Student: Which surface of DNA damage-inducible protein I does this 89-residue minibinder cover?

The target sequence: MKIELTIDRMKKLPDGALPALESELLKRLSKQFDDCQLTIKRASNDGLTVFGGDKKEVEHILQETWESADEWFY

The starting binder: SKKLVSAGRDLGLNVSEKQPPKVLAELIVAKLEQIDPLSRKERRALNRAAVYVAVSNGKFLKFQSVFLSAKNNEERAKSLISMIKRLLQ

Backbone model:
């Protein structure tokens, strides 16, 4: 399964924000899916693309990750 | 919704699933606006409300951008509350 999360490059982000998200999201995805590859990109639009898997399941995990951001995002 | 009720109860509000989600979100935001700074538990409640409202309005990716762009927890809370209020209008 390959997951591509795109963050609009016009948004200024604090240092470490994307590495923190990448680490936590990959951890949670790996608990449910074998051989999961996550790529977080800066591009012209925000987006989520899932290859070889159910996008709704990935969206659910992503939503839960943000709901509990107090645990992993300082 | 169950997530909004849970968030409201974590804030000490007397809420139920029978209340419309818009009303629940408004009560949560009103309570959070009275708290400075937010505790970890209160930030959890805000995050739950923000994700719920954003998803319900097809704006989850905007929520992500707002969350990631804030410099610190205080600015993040203000930005997320503002986002929720705009989406509820």
């Amino acid at each position: 399964m390959k997951i591509e999360l795109t963050i609009d490059r016009m948004k200024k982000l604090p240092d470490g924000a994307l590495p923190a998200l990448e680490s936590e999201l990959l951890k949670r995805l790996s608990k449910q899916f074998d051989d999961c590859q996550l790529t977080i990109k800066r591009a012209s639009n925000d987006g989520l693309t899932v290859f070889g898997g159910d996008k709704k399941e990935v969206e659910h995990i992503l939503q839960e990750t943000w709901e509990s951001a107090d645990e992993w995002f300082y | 919704s169950k997530k909004l009720v849970s968030a409201g109860r974590d804030l000490g509000l007397n809420v139920s699933e029978k209340q419309p989600p818009k009303v629940l979100a408004e009560l949560i935001v009103a309570k959070l606006e009275q708290i400075d700074p937010l505790s970890r538990k209160e930030r959890r409640a805000l995050n739950r409300a923000a994700v719920y409202v954003a998803v319900s309005n097809g704006k989850f990716l905007k929520f992500q951008s707002v969350f990631l762009s804030a410099k610190n927890n205080e600015e993040r809370a203000k930005s997320l509350i503002s986002m929720i209020k705009r989406l509820l209008q």

Tutor: It covers a target helix bearing Trp66 and the acidic Glu67, Asp70 and Glu71, along with nearby hydrophobic residues such as Ile7 and Phe73, and reaches Asp46 in a loop. Every structure here, like every gain, loss or lack of change, is computed rather than measured.

Student: The starting binder is our first reference, the best design so far. What happens with valine in place of its Phe60, which rests against target Leu62, Gln63 and Trp66?

Tutor: The modelled interface deteriorates. Valine makes no lasting contact with the target, probably because it is too short, and binder Arg40 also loses its salt bridge to target Asp70. The reference changes only when a variant beats it, so Phe60 stays.

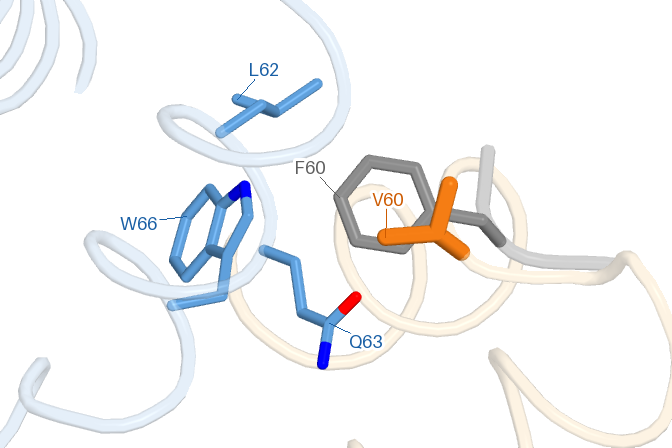
Valine in place of binder Phe60, with the old side chain gray, the new one orange, and target Leu62, Gln63 and Trp66 blue. In every panel, a dashed line is a polar contact in that particular model; the discussion ignores those that don't recur across predictions.

Student: Next come histidine in place of Arg40, glutamine in place of Asn47 and alanine in place of Arg48. Arg40 pairs with target Asp70, and the others touch target Glu67.

Tutor: Predicted binding is much weaker. Histidine hydrogen-bonds to Asp70 without a salt bridge, glutamine only grazes the target, and alanine loses contact. Removing two positive charges beside an acidic helix plausibly hurts, though the replacements cannot be judged separately.

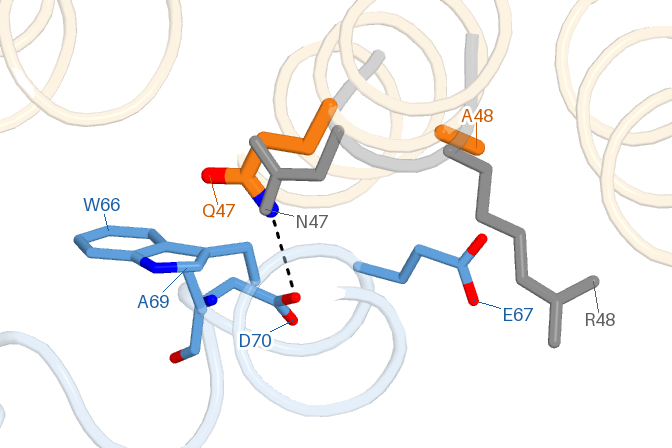
Glutamine and alanine in place of binder Asn47 and Arg48, near target Glu67 and Asp70.

Student: And phenylalanine in place of Arg44, tryptophan in place of Phe60 and arginine in place of Gln64? Arg44 bridges to target Asp70 and Glu71, while the other two touch target Trp66, Gln64 with a hydrogen bond.

Tutor: This scores far below the reference. Phe44 meets target Glu67 and Ser68, Trp60 keeps only Trp66, and Arg64 trades the hydrogen bond for a salt bridge to target Asp46. Other salt bridges appear too, but apparently cannot offset the losses.

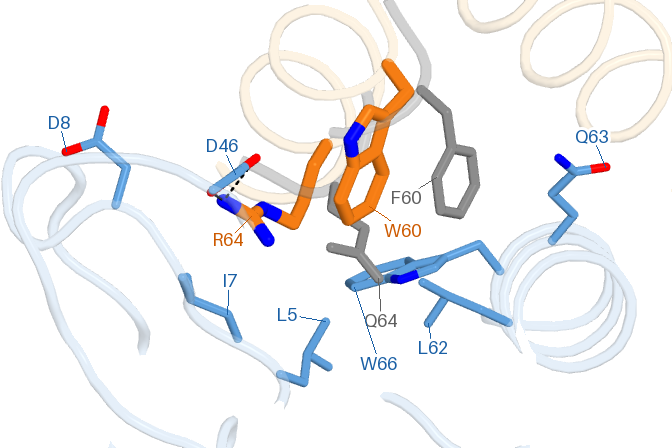
Arginine and tryptophan in place of binder Gln64 and Phe60, near target Asp46, Leu62 and Trp66.

Student: What about tyrosine in place of Arg44, methionine in place of Ser69 and leucine in place of Arg76? On the target, Arg44 meets those two acids, Ser69 skims the loop around Lys12, and Arg76 lies against Phe73.

Tutor: Predicted affinity decreases sharply. No reliable bound arrangement emerges, so there are no new contacts to explain why.

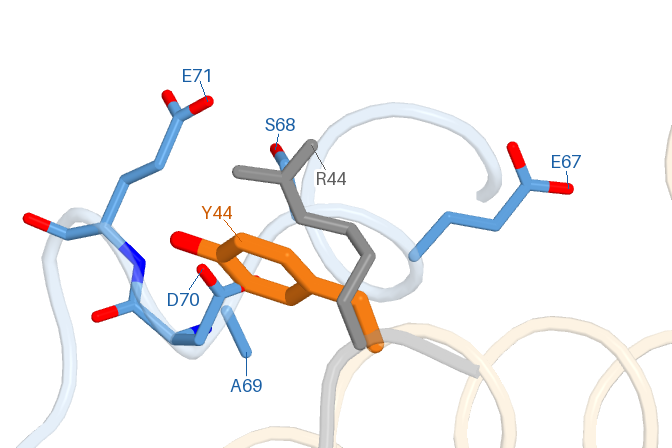
Tyrosine in place of binder Arg44, overlaid on the reference pose near target Asp70 and Glu71.

Student: The next round puts arginine in place of Ser65, which only brushes target Lys11 and Asp46.

Tutor: The modelled interface improves, and this becomes the reference. Arg65 reaches target Asp8, Lys11 and Asp46, forming a salt bridge with Asp46, while binder Leu68 gains target Leu18. A long, positive side chain seems to suit acids that serine could hardly reach.

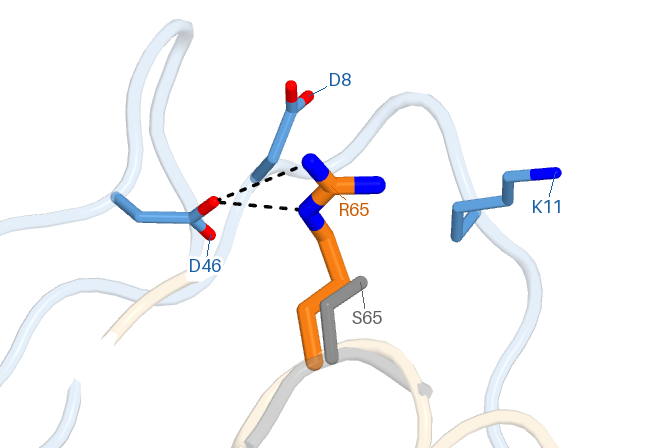
Arginine in place of binder Ser65, near target Asp8, Lys11 and Asp46.

Student: How does tryptophan in place of Leu68 fare? The leucine sits among target Ile7, Ala17, Leu18, Trp66 and Phe73.

Tutor: It scores far below the reference. Tryptophan reaches target Leu13 and Leu21 but gives up Ala17, Leu18 and Phe73, and binder Leu61 and Gln64 lose some packing. The bulky ring probably disturbs how their shared helix sits.

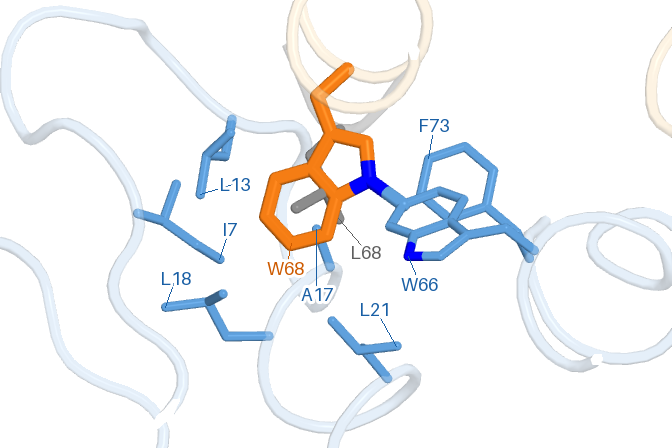
Tryptophan in place of binder Leu68, near target Ile7, Leu13, Leu21 and Trp66.

Student: Suppose we have asparagine in place of Arg44, leucine in place of Phe63 and histidine in place of Leu68. The originals meet the target's acid pair, Trp66 and that hydrophobic pocket, respectively.

Tutor: Binding is predicted to be much weaker, and the binder's placement becomes uncertain. Lost charge pairing and poorer hydrophobic packing could both contribute.

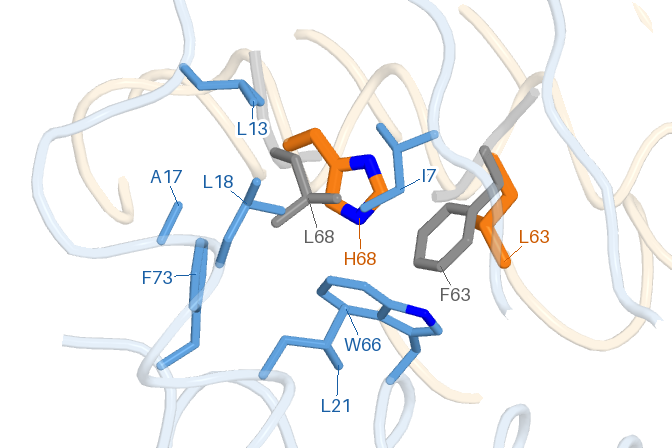
Histidine and leucine in place of binder Leu68 and Phe63, near target Trp66 and Phe73.

Student: What of phenylalanine in place of Leu68 alone, in the same pocket?

Tutor: The modelled interface deteriorates markedly. The ring touches target Leu13, Ala17, Leu21, Trp66 and Phe73 but misses Ile7 and Leu18, and binder Arg65 loses its salt bridge. As with tryptophan, hydrophobicity seems insufficient without leucine's size and shape.

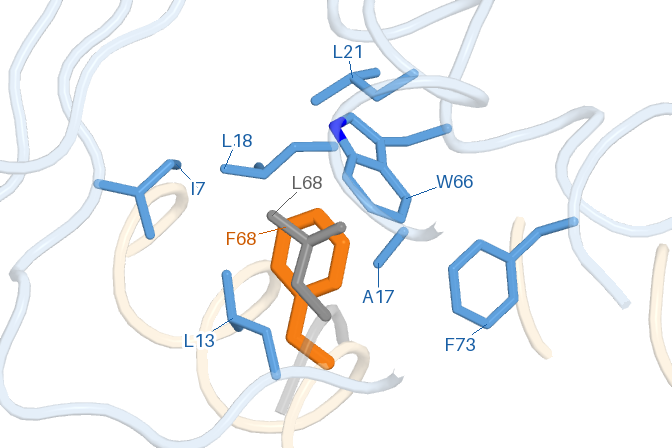
Phenylalanine in place of binder Leu68, near target Ala17, Leu21 and Phe73.

Student: Now isoleucine in place of Lys3, asparagine in place of Leu68 and glutamine in place of Arg76. Lys3 pairs with target Glu67, and the others both touch target Phe73.

Tutor: There is a large decrease in predicted affinity, with no dependable pose. A polar amide may be costly in a hydrophobic pocket, but this round does not isolate it.

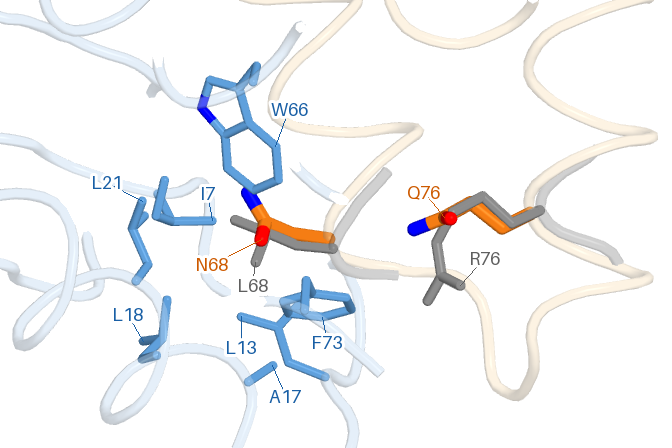
Asparagine and glutamine in place of binder Leu68 and Arg76, overlaid on the reference pose near target Trp66 and Phe73.

Student: Then leucine in place of Lys41, alanine in place of Ser69 and aspartate in place of Ser79? Only Ser69 reaches the target, lightly, from Lys11 to Pro14.

Tutor: Predicted binding is stronger, and all three enter the reference. The alanine still just skims that loop, and the others make no stable contact, so the contacts do not explain the gain.

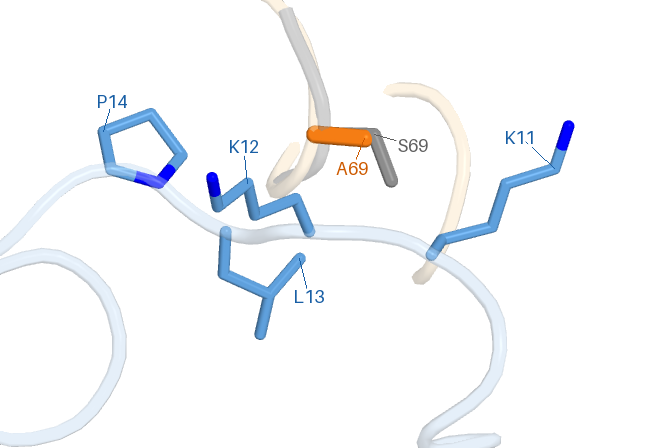
Alanine in place of binder Ser69, near target Lys12, Leu13 and Pro14.

Student: Consider lysine in place of Arg40, glutamine in place of Leu68 and lysine in place of Arg76. Their target partners are Asp70, the pocket, now including Leu13, and Phe73.

Tutor: The variant scores far below the reference and cannot be placed with confidence. Both lysines preserve charge, which casts suspicion on the polar glutamine, though arginine's shape may matter too.

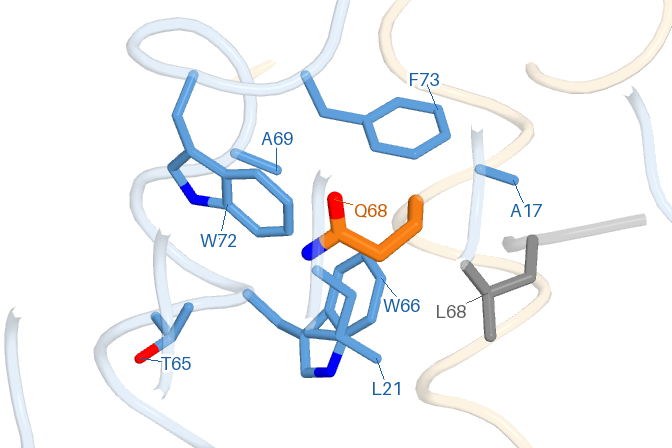
Glutamine in place of binder Leu68, overlaid on the reference pose near target Ala17, Trp66 and Phe73.

Student: What follows from lysine in place of Arg44, phenylalanine in place of Leu68 and leucine in place of Ala70? Arg44 pairs with the acids, Leu68 fills the pocket, and Ala70 grazes target Pro14.

Tutor: Expected binding is far weaker, with no trustworthy pose to inspect. That phenylalanine was already harmful alone, so it probably contributes.

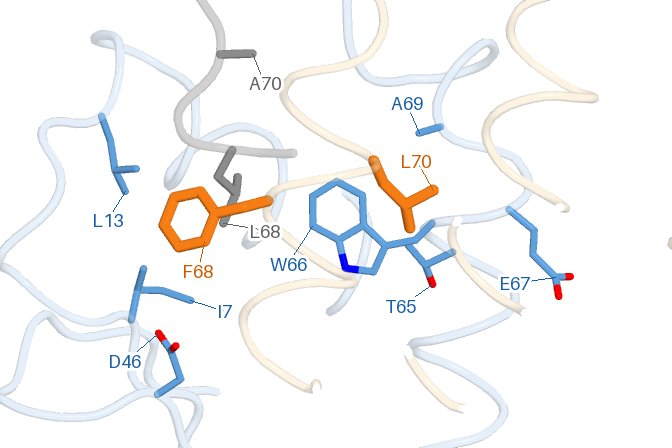
Phenylalanine and leucine in place of binder Leu68 and Ala70, overlaid on the reference pose near target Ile7, Leu13 and Trp66.

Student: And valine in place of Phe63, histidine in place of Arg65 and glutamine in place of Leu68? On the target, Phe63 touches Trp66, Arg65 meets Asp8 and Asp46, and Leu68 occupies the pocket.

Tutor: Computed affinity decreases greatly, and the bound arrangement is unresolved. My inference is that one helix gives up too much packing and charge pairing at once.

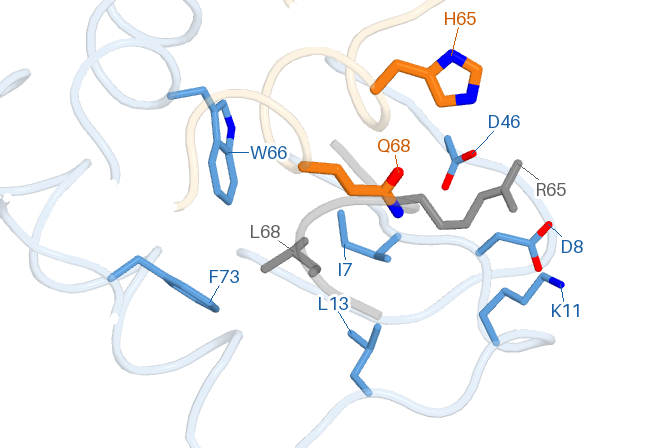
Glutamine and histidine in place of binder Leu68 and Arg65, overlaid on the reference pose near target Asp8, Asp46 and Trp66.

Student: This round has valine in place of binder Ala7, isoleucine in place of Leu24 and valine in place of Ala77. None is in consistent contact with the target.

Tutor: It scores above the reference, and all three are carried forward. They remain off the interface, while binder Lys3 loses its packing against target Glu67 but keeps the salt bridge. Better packing within the binder is possible, but the contacts offer no explanation.

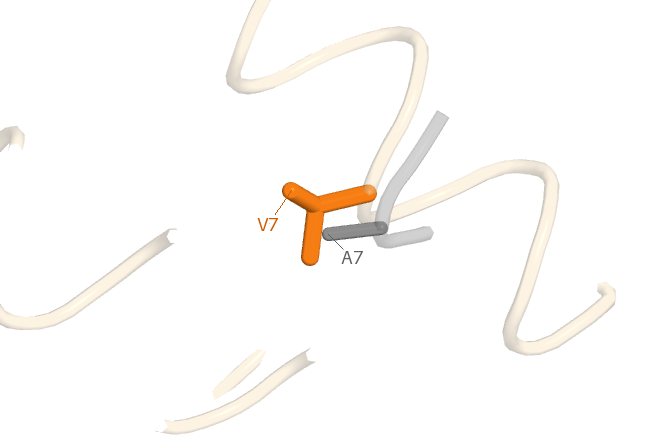
Valine in place of binder Ala7, with no target residue near enough to draw.

Student: What about arginine in place of Phe67, which lies against target Trp66, Ala69 and Phe73?

Tutor: The modelled interface deteriorates severely, leaving no convincing pose. This nonpolar patch probably needs the ring's packing and accommodates a charge poorly.

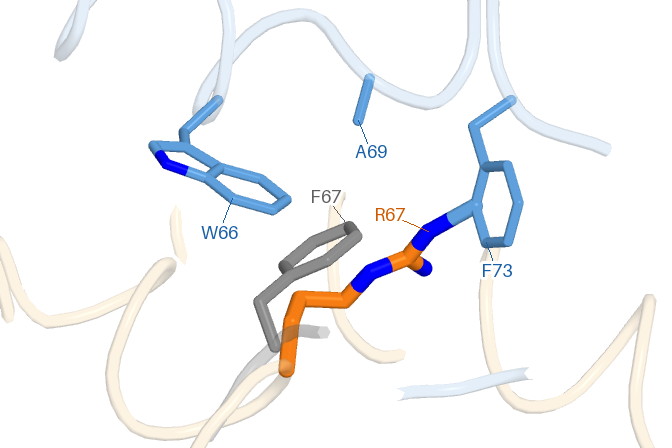
Arginine in place of binder Phe67, near target Trp66, Ala69 and Phe73.

Student: And glutamine in place of Arg76 by itself, where the arginine touches target Phe73?

Tutor: Predicted binding is much weaker. Glutamine loses that contact, and binder Leu61, Phe63 and Gln64 lose packing against target Asp46, Trp66 and Leu5, respectively. Arginine's long, flat-ended side chain may cover the aromatic ring and steady the wider interface.

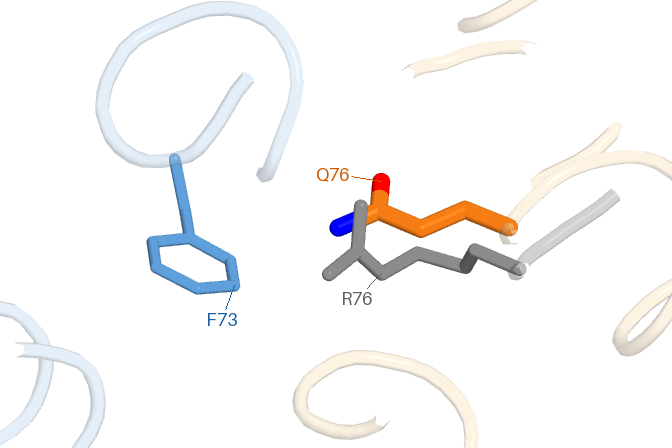
Glutamine in place of binder Arg76, near target Phe73.

Student: How about glutamine in place of Asn47 alone? The asparagine rests on target Glu67.

Tutor: That scores far below the reference. Glutamine touches target Ala69 instead. Both side chains end in an amide, so the extra length is the likely problem, although this small shift hardly explains so large a loss.

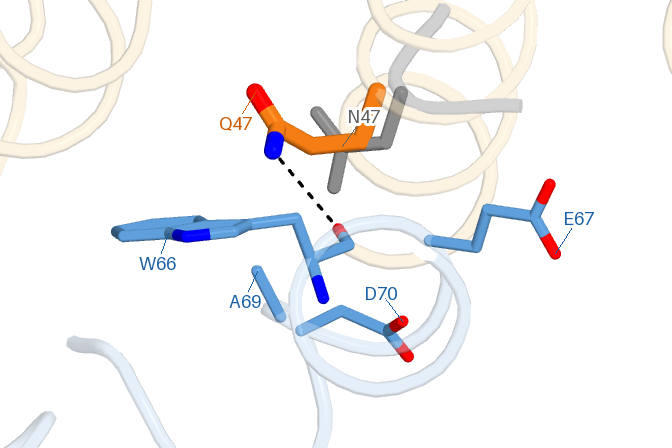
Glutamine in place of binder Asn47, near target Glu67 and Ala69.

Student: Take leucine in place of Phe60, tryptophan in place of Leu61 and glutamate in place of Ala70. On the target, Phe60 covers Leu62, Gln63 and Trp66, Leu61 touches Asp46 and Gly47, and Ala70 brushes Pro14.

Tutor: Predicted affinity decreases steeply. Leu60 keeps only Trp66, Trp61 meets Asp46 and Leu62, and Glu70 touches target Lys12 and Pro14, adding a hydrogen bond between its backbone and that of Lys12. Binder Arg40, Asn47 and Val51 also lose packing, so losses along the target helix may outweigh the additions.

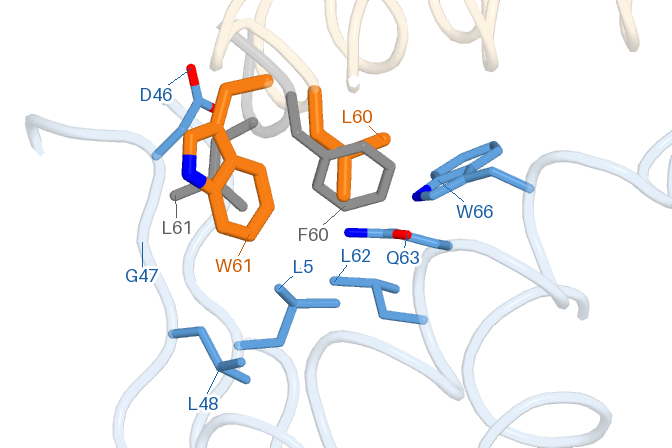
Tryptophan and leucine in place of binder Leu61 and Phe60, near target Asp46, Leu62 and Trp66.

Student: Which design is best overall?

Tutor: The one that adds Arg65, then Leu41, Ala69 and Asp79, then Val7, Ile24 and Val77 to the starting binder. Its predicted binding is far stronger than at the start.

Its sequence: SKKLVSVGRDLGLNVSEKQPPKVIAELIVAKLEQIDPLSRLERRALNRAAVYVAVSNGKFLKFQRVFLAAKNNEERVKDLISMIKRLLQ

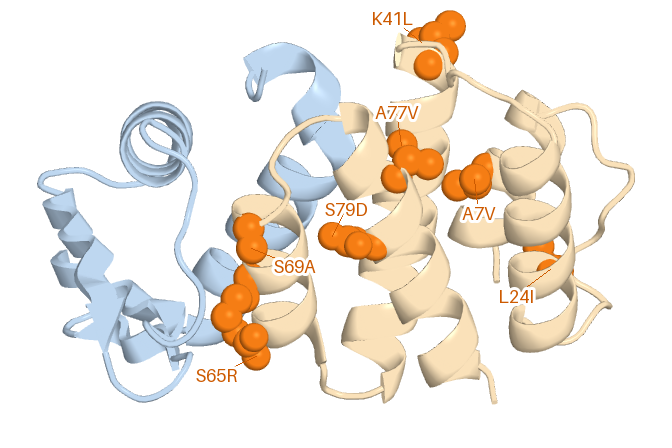
The final complex, with the target pale blue, the binder pale orange, and side chains that differ from the start as orange spheres.

Student: So what does this target want from a binder?

Tutor: The predictions favor a closely fitted hydrophobic centre. Binder Phe60, Phe63, Phe67 and Val51 gather around target Trp66, Gln64 hydrogen-bonds to it, and Leu68 fills the neighbouring pocket. Around that centre they favor long, positive side chains: Arg40 and Arg44 at target Asp70, with Arg44 also reaching Glu71, Lys3 and Arg48 at target Glu67, Arg65 at target Asp46, and Arg76 against target Phe73.

Single replacements give the clearest evidence. They support arginine at binder position 65 and argue against valine at 60, arginine at 67, large aromatic rings at 68, and glutamine at 47 or 76. Polar residues at 68 and loss of the arginines facing the acidic helix also look unfavorable, but appear only alongside other replacements.